# Fitting a minibinder to a bacterial ferredoxin

The site on this bacterial ferredoxin poses a mixed chemical problem. A helix rich in leucine and alanine lies beside loops that display charged side chains and backbone polar groups. A binder has to cover the greasy surface without burying polar atoms that then lack a partner.

Target sequence: MVYQLIFSPTGGTQAVANALAGGQVIDLCDRSVDFSAVTLTGQDVAVIAVPSYGGRVPEIAVERLSKVQGGGARAVLVCVYGNRAYEDTLTELADTAQAAGFRTVAAVAALAEHSIARKYAAGRPDEADKAVLKDFWRKIQAKLDAGDATAPALPGNRPYKKRGVRSIVPQAGKDCTACGRCAAVCPVGAIDPADPKATDSSKCISCMRCIAQCPVHARSLNPVLVAGLELALKPLCSARKENELFL

Starting 69-residue minibinder: QEEFDEEEFFDMEMNEEELEEFLKRFIKFVKEVEEAIEESDDEEIIEYNLRRLERVFKRFEENFSFFFR

Here is the predicted structure of the unmutated complex.
């Protein structure tokens, strides 16, 4: 059976995974799931897809994936990034998946619209990306069908790049209706359901899920913070980068 | 006084207003240095200002790495 183990706060990572292969979704963003009860077998295939944050797998996704019982399932690893770089993310994801009992047979690095500075990679994965990703899966399926269990060589360093120390916290503006959706969907529980205007900066991971899921579009980042990020990213993100397959 | 301090980059204790004012000075600094690079024909001045940007962007990334995707 094909499973998708997905951490996709704003949908870009899910879109990449879907362009590769459909499957039963196990949502790594979902706080209500007991991931230690998720068990796969050696007859299963897992597409394990995460965004790259600062060249790393998001820490909560590492924690949740580490609890899954991989059971010898073959894994196709996917890291998705916003046109800057993914650095150590595939190596970290491979280490995490191996420790959880998966057997990695392929990996993909793919582009999606940057979740914060959305002008970079805007609209990606686009139709050309989806065609490339479909072709990648054809090659991955051929490797699976041949029974080729070899692990791909992946880019990245050990020790992994250090994580940053500060999050940027979205704020609820005047149009907020206090509906509580942002609190319900927050991967880390940073938003108080009794006061959606309050967000705990010590828990927030700047995933932008609360912005993406607000039905009245009342949550946003301070535009000065976004402008600063856009400026810092400009030399790194201006050129179109291409999807990569590792077999 | 209102100039960007390249050496005293970030204070984790900044409140939201202090962070916004810091970022306004950061943006102004980067734009001025980029303009100096674009307007200069002197390779030493260009190299000097590129190293300033590299140092400042690296420190920005280290403190805000959740956003570098």
């Amino acid at each position: 059976m094909v499973y998708q183990l997905i951490f996709s706060p704003t949908g870009g990572t899910q879109a990449v995974a879907n362009a590769l292969a459909g499957g039963q979704v196990i949502d790594l963003c979902d706080r209500s799931v007991d991931f230690s009860a998720v068990t796969l077998t050696g007859q299963d295939v897992a597409v394990i897809a995460v965004p790259s944050y600062g060249g790393r797998v998001p820490e909560i996704a590492v924690e949740r994936l580490s609890k899954v019982q991989g059971g010898g399932a073959r894994a196709v690893l996917v890291c998705v990034y916003g046109n800057r770089a993914y650095e150590d993310t595939l190596t970290e994801l491979a280490d995490t998946a191996q420790a959880a009992g998966f057997r990695t047979v392929a990996a993909v690095a793919a582009l999606a619209e940057h979740s914060i500075a959305r002008k970079y990679a805007a609209g990606r994965p686009d139709e050309a990306d989806k065609a490339v990703l479909k072709d990648f899966w054809r090659k991955i399926q051929a490797k699976l069908d041949a029974g080729d269990a070899t692990a791909p060589a992946l880019p990245g360093n050990r020790p992994y790049k250090k994580r940053g120390v500060r999050s940027i916290v979205p704020q609820a503006g005047k149009d907020c209706t206090a509906c509580g959706r942002c609190a319900a969907v927050c991967p880390v529980g940073a938003i108080d359901p009794a006061d959606p205007k309050a967000t705990d900066s010590s828990k927030c991971i700047s995933c932008m899920r609360c912005i993406a899921q607000c039905p009245v579009h009342a949550r946003s980042l301070n535009p000065v913070l976004v402008a600063g990020l856009e400026l810092a990213l400009k030399p790194l993100c201006s050129a179109r980068k291409e999807n990569e397959l590792f077999l | 006084q209102e100039e960007f301090d390249e050496e005293e980059f970030f204070d984790m204790e900044m409140n939201e207003e202090e962070l916004e004012e810091f970022l306004k000075r950061f943006i102004k600094f980067v734009k001025e240095v980029e303009e100096a690079i674009e307007e200069s024909d002197d390779e030493e001045i260009i190299e000097y200002n590129l190293r300033r940007l590299e140092r400042v962007f690296k420190r920005f990334e280290e403190n805000f790495s959740f956003f570098f995707r």

All structures here are models, and every verdict on binding is calculated from the modeled interface, not measured. Each round mutates the parent, meaning the best design so far. Mutations always refer to the binder.

## Round 1: F26L

F26, in the binder's second helix, only grazes target G228. The leucine variant is predicted to bind worse, and the model cannot place it with confidence. The ring may matter more than its light contact suggests, but no reliable pose shows why.

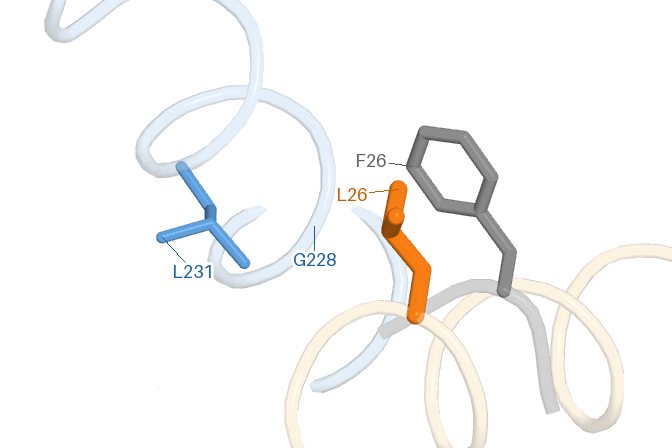
F26L near target G228 and L231, with the old side chain gray, the new one orange and target residues blue. These views use one predicted model apiece and draw its polar contacts as dashes; the text goes by what most predictions agree on, which may be fewer bonds.

## Round 2: E16N/F60H

E16, in helix 2, brushes target L225, while F60, in helix 3, rests on target A232. The pair comes out behind in the prediction, again without a trustworthy pose. A polar histidine may suit the nonpolar target helix poorly, though E16N could also be responsible.

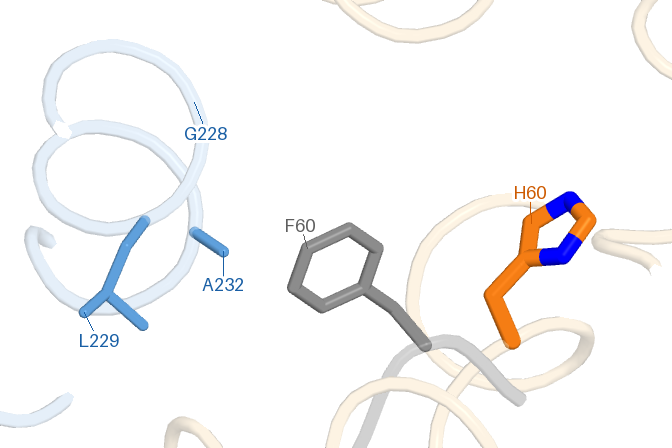
F60H with target G228, L229 and A232.

## Round 3: E61L/F66V

In helix 3, E61 forms salt bridges with target R84 and K161 but lies near the like-charged E87. F66 lightly touches the target's loops, including R166 and S206. Predicted binding is about unchanged, so the parent stays. L61 packs against target A232 and L233, and V66 against I168. New nonpolar contact may offset the lost salt bridges.

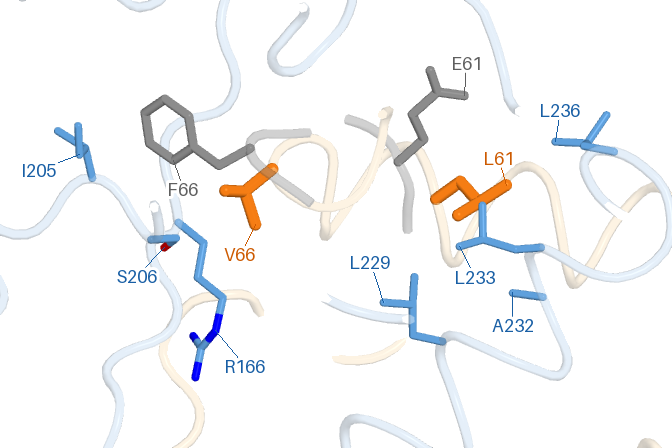
E61L/F66V among target R166, I205, S206, A232 and L233.

## Round 4: S65Q

S65, in helix 3, hydrogen-bonds to the backbone of target G54 and G164. Glutamine comes out level in the prediction and is not kept. It bonds to the backbone of target K162 and G164, apparently trading one polar arrangement for a comparable one.

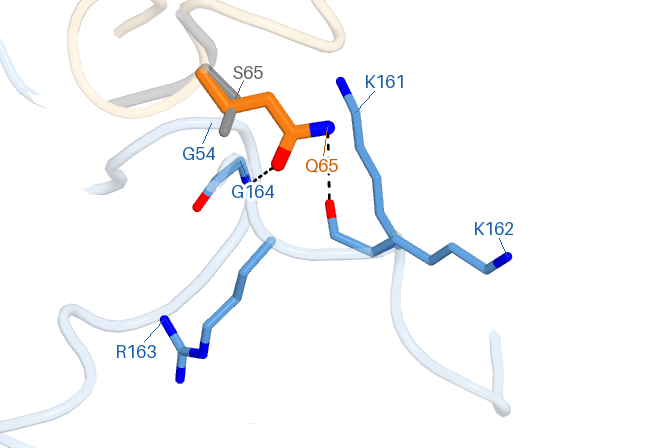
S65Q beside target G54, K162 and G164.

## Round 5: M14Y/E16F

M14, in the loop before helix 2, skims target R166, and E16 skims target L225. This variant underperforms in silico. Y14 finds no stable partner, F16 only brushes target R166 and S167, and binder L19 loses its contact with R166. The rings seem to add nonpolar surface without burying it against the target.

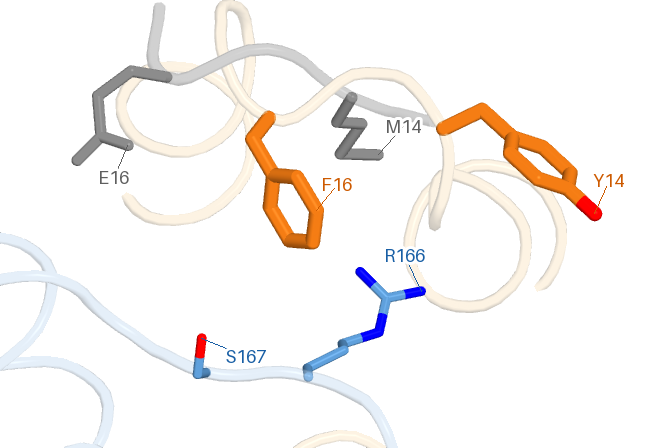
M14Y/E16F near target R166 and S167, with the old binder laid onto the new pose.

## Round 6: F10E/M12L

F10, in helix 1, leans on target R166, and M12, in the following loop, on target V165. The prediction hardly moves, and the parent is retained. E10 makes no lasting contact, while L12 hydrogen-bonds to R166 through its backbone. The original contacts at this edge look replaceable.

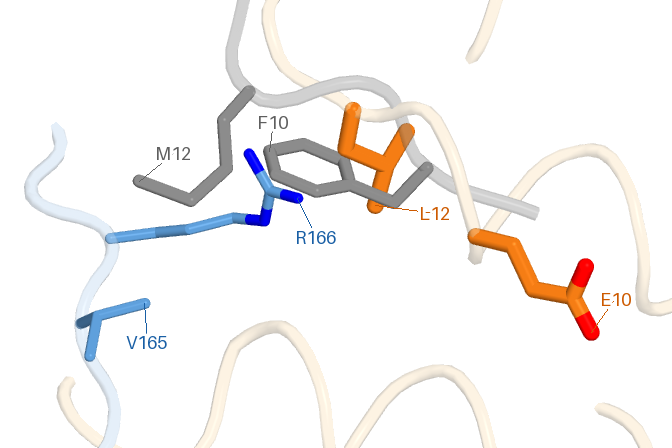
F10E/M12L with target V165 and R166.

## Round 7: F26Y

The mutation adds a hydroxyl to the ring that grazes target G228. It is predicted to improve binding greatly, and this design becomes the parent. Y26 packs on G228 and hydrogen-bonds to its backbone. Binder L23 and I27 also gain contact with target V224, and F57 with target L231.

Glycine has no side chain to shield its backbone, so a ring can approach closely. Tyrosine probably exploits this with both a flat face, which leucine lacks, and a hydrogen-bonding tip, which phenylalanine lacks.

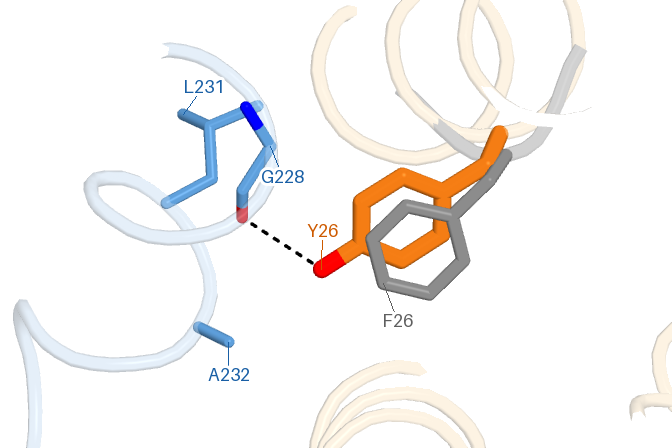
F26Y beside target G228, L231 and A232.

## Round 8: E20V/K31N

In helix 2, E20 hydrogen-bonds to target N222 and packs on V224, whereas K31 has no steady partner. The variant falls far behind in the prediction. V20 touches target V224 and L225 but cannot make the side-chain hydrogen bond, and binder Y26 loses its hold on target G228. N31 remains out of contact. Losing E20 is the likelier cause, although neither mutation is tested alone.

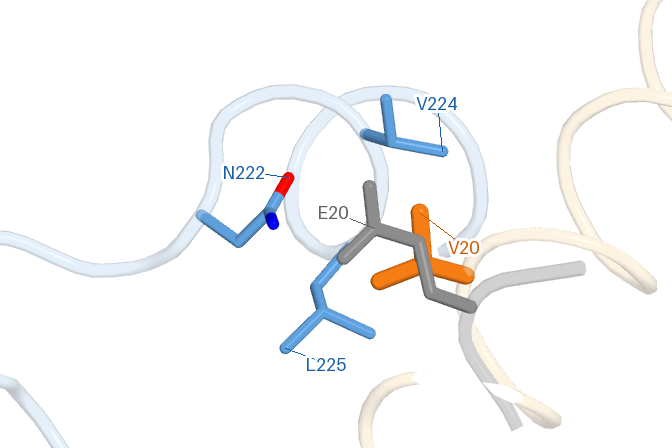
E20V with target N222, V224 and L225.

## Round 9: E62F/R69D

E62, in helix 3, makes no regular target contact. The terminal R69 packs on target Y53, H114 and I116 and hydrogen-bonds to G82, R84, H114, S115 and S206. The pair is far inferior by the score.

F62 finds no partner. D69 gains a salt bridge with target R84 and hydrogen bonds around S52, G54 and G55, but gives up H114, S115, I116 and S206 and sits near the acidic E87. Arginine's reach and charge plausibly fit this pocket better, so a long inventory of new bonds can mislead.

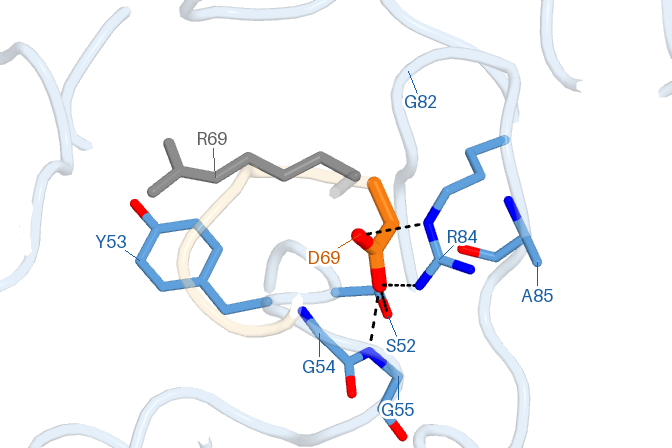
R69D among target S52, Y53, G54, G55, G82 and R84.

## Round 10: Y26R/F66V

Y26 holds the backbone of target G228, and in this parent F66 packs on target S167, I205 and S206. The variant is predicted to bind worse, and its pose shifts. R26 makes no steady contact, while V66 forms backbone hydrogen bonds with target V165 and R166. Since F66V was part of a neutral pair in round 3, suspicion falls mainly on losing the tyrosine.

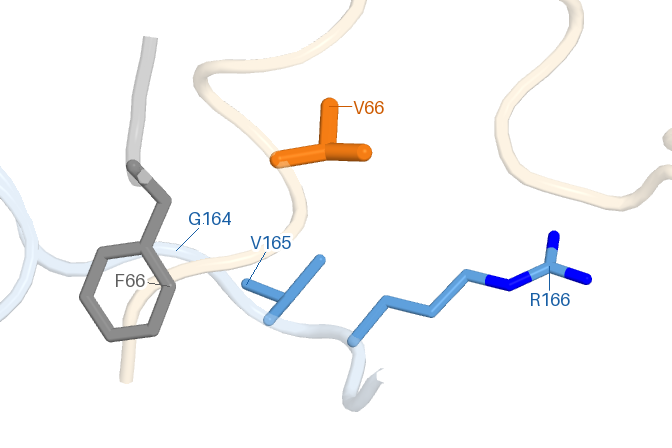
F66V near target G164, V165 and R166, with the old binder laid onto the new pose.

## Round 11: F68L

F68, in the binder's tail, packs on target R84, L229, A232, L233 and L236, while its backbone bonds to G54 and R84. Leucine is predicted to impair binding severely. It keeps the G54 bond and the packing on R84 and L233 but loses the rest, and binder Y26's hydrogen bond also disappears. Being hydrophobic is apparently not enough here: the pocket seems to need the larger ring.

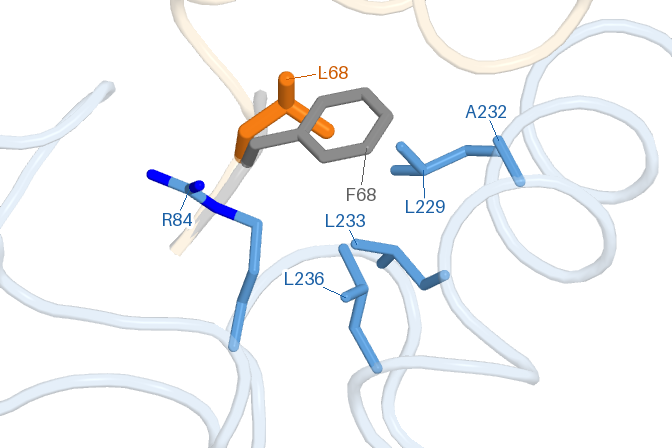
F68L with target R84, L229, A232, L233 and L236.

## Round 12: M14K/F67L

M14 brushes target R166. F67, at the end of helix 3, packs on target I116, I168, S206, L225 and L229 and makes a backbone hydrogen bond to H114. The variant outperforms the parent in silico, and both mutations carry forward.

K14 has no stable partner. L67 retains the bond to target H114 and the packing on I116, L225 and L229. Leucine may fit more comfortably, or lysine may suit an exposed loop, but the contacts do not explain the gain.

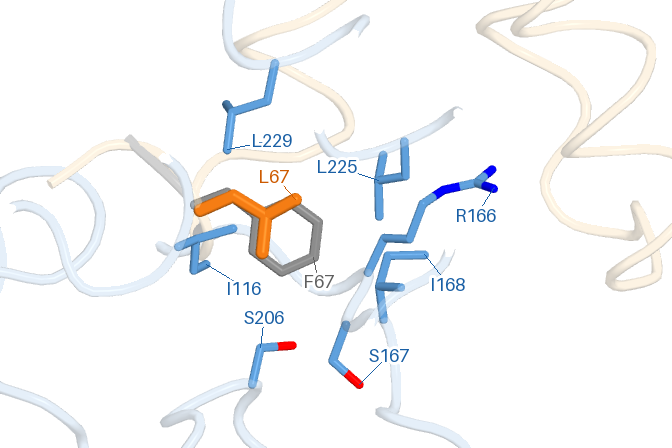
F67L among target I116, I168, S206, L225 and L229.

## Round 13: V30Y

V30, in helix 2, sits against target L231. With tyrosine there, the design is predicted to bind much worse. Y30 packs on L231 and hydrogen-bonds to its backbone, but binder Y26 loses its bond to target G228, F57 leaves target L231, and F64 leaves target L225. The bulky ring probably disturbs how the helices seat together.

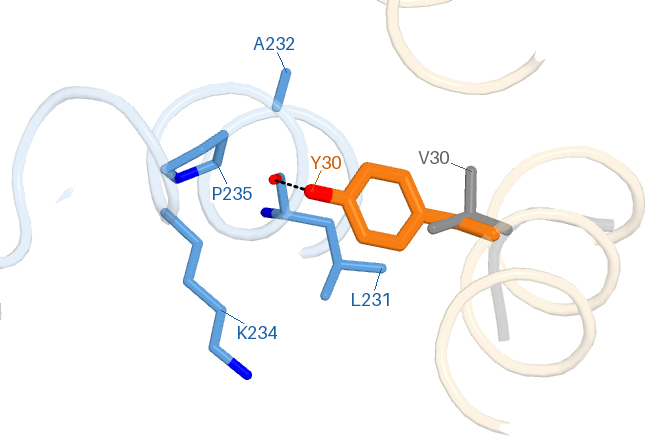
V30Y beside target L231, A232, K234 and P235.

## Round 14: E13V/L23M

E13, in the loop, has no consistent partner, and L23, in helix 2, packs on target L225. The result is a near tie in silico, so the parent stands. V13 makes a backbone hydrogen bond to target R166, and M23 spreads across V224, L225 and G228. These gains may balance the losses, which include binder Y26's hydrogen bond. That bond's absence alone therefore need not lower the prediction.

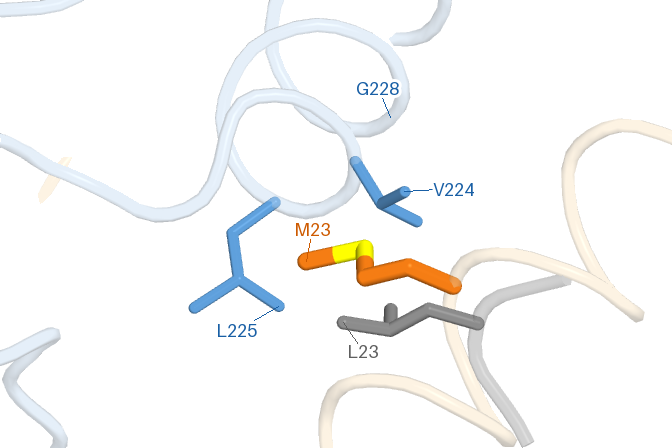
L23M with target V224, L225 and G228.

## Round 15: F60H/N63L

In helix 3, F60 now covers target G228, L229 and A232, while N63 just reaches target R166. The pair underperforms by a wide margin in silico. Neither new residue keeps a steady contact, and binder Y26 comes away from target G228. Together with round 2, this suggests that histidine cannot replace the nonpolar ring, though F60H never appears alone.

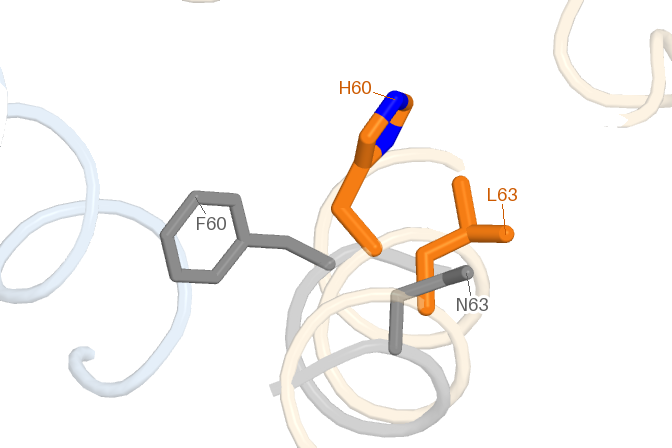
F60H/N63L, with the old binder laid onto the new pose and no target residue near enough to draw.

## Round 16: N15T/N63R

N15, in the loop, lacks a steady target contact, and N63 grazes target R166. The variant comes out ahead in the prediction and is kept. T15 stays out of contact, but R63 hydrogen-bonds to target S167, and binder F66 trades S167 for packing on I168 and S206. Arginine's longer reach is a plausible reason, although T15 may contribute.

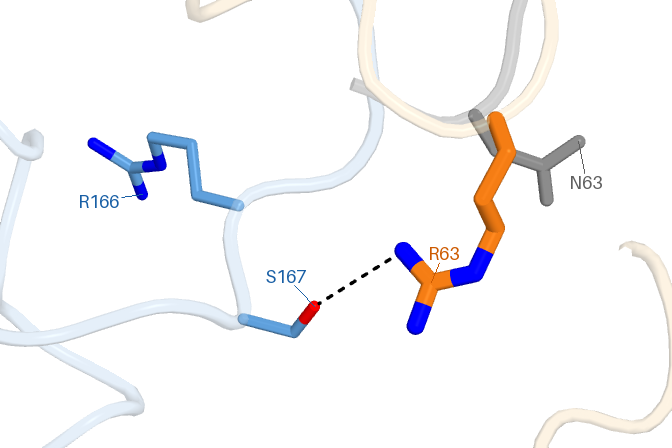
N63R near target R166 and S167.

## What this target wants

The best design combines M14K/N15T/F26Y/N63R/F67L. It is predicted to bind far better than the start, with a confidently modeled interface.

Final sequence: QEEFDEEEFFDMEKTEEELEEFLKRYIKFVKEVEEAIEESDDEEIIEYNLRRLERVFKRFEERFSFLFR

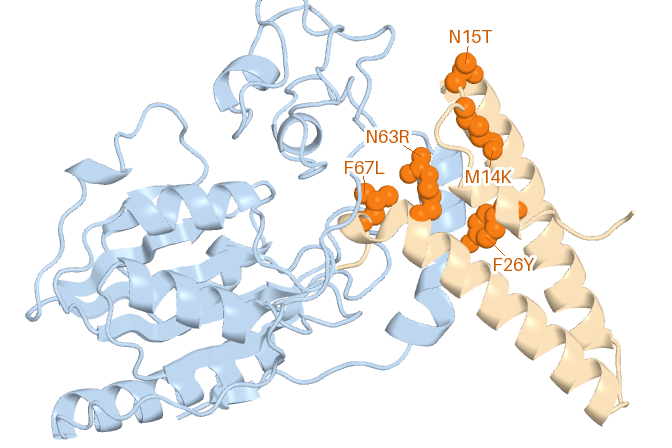
The final complex, with the target pale blue, the binder pale orange and the side chains that differ from the start as orange spheres.

Along the target helix from V224 to L236, the predictions favor a closely fitted nonpolar face, supplied by binder L23, I27, V30, F57, F60 and F64. They favor tyrosine at binder position 26, lying on target G228 and bonding to its backbone, with a compact residue at 30. At the binder's tail, they favor phenylalanine at 68 and accept leucine at 67.

Around the target's polar loops, the predictions favor side chains that reach specific partners: binder E20 to target N222, R63 to S167, and R69 to S115 and S206. These preferences are less certain because they come from paired mutations. Binder positions 10, 12, 13, 61 and 65 appear more tolerant.

The models argue against shrinking the rings at binder positions 26 and 68 to leucine or crowding position 30 with tyrosine. More tentatively, they disfavor histidine at 60, aspartate at 69 and aromatic residues at the loosely engaged positions 14 and 16. A new contact is worth having only if it outweighs what it displaces elsewhere.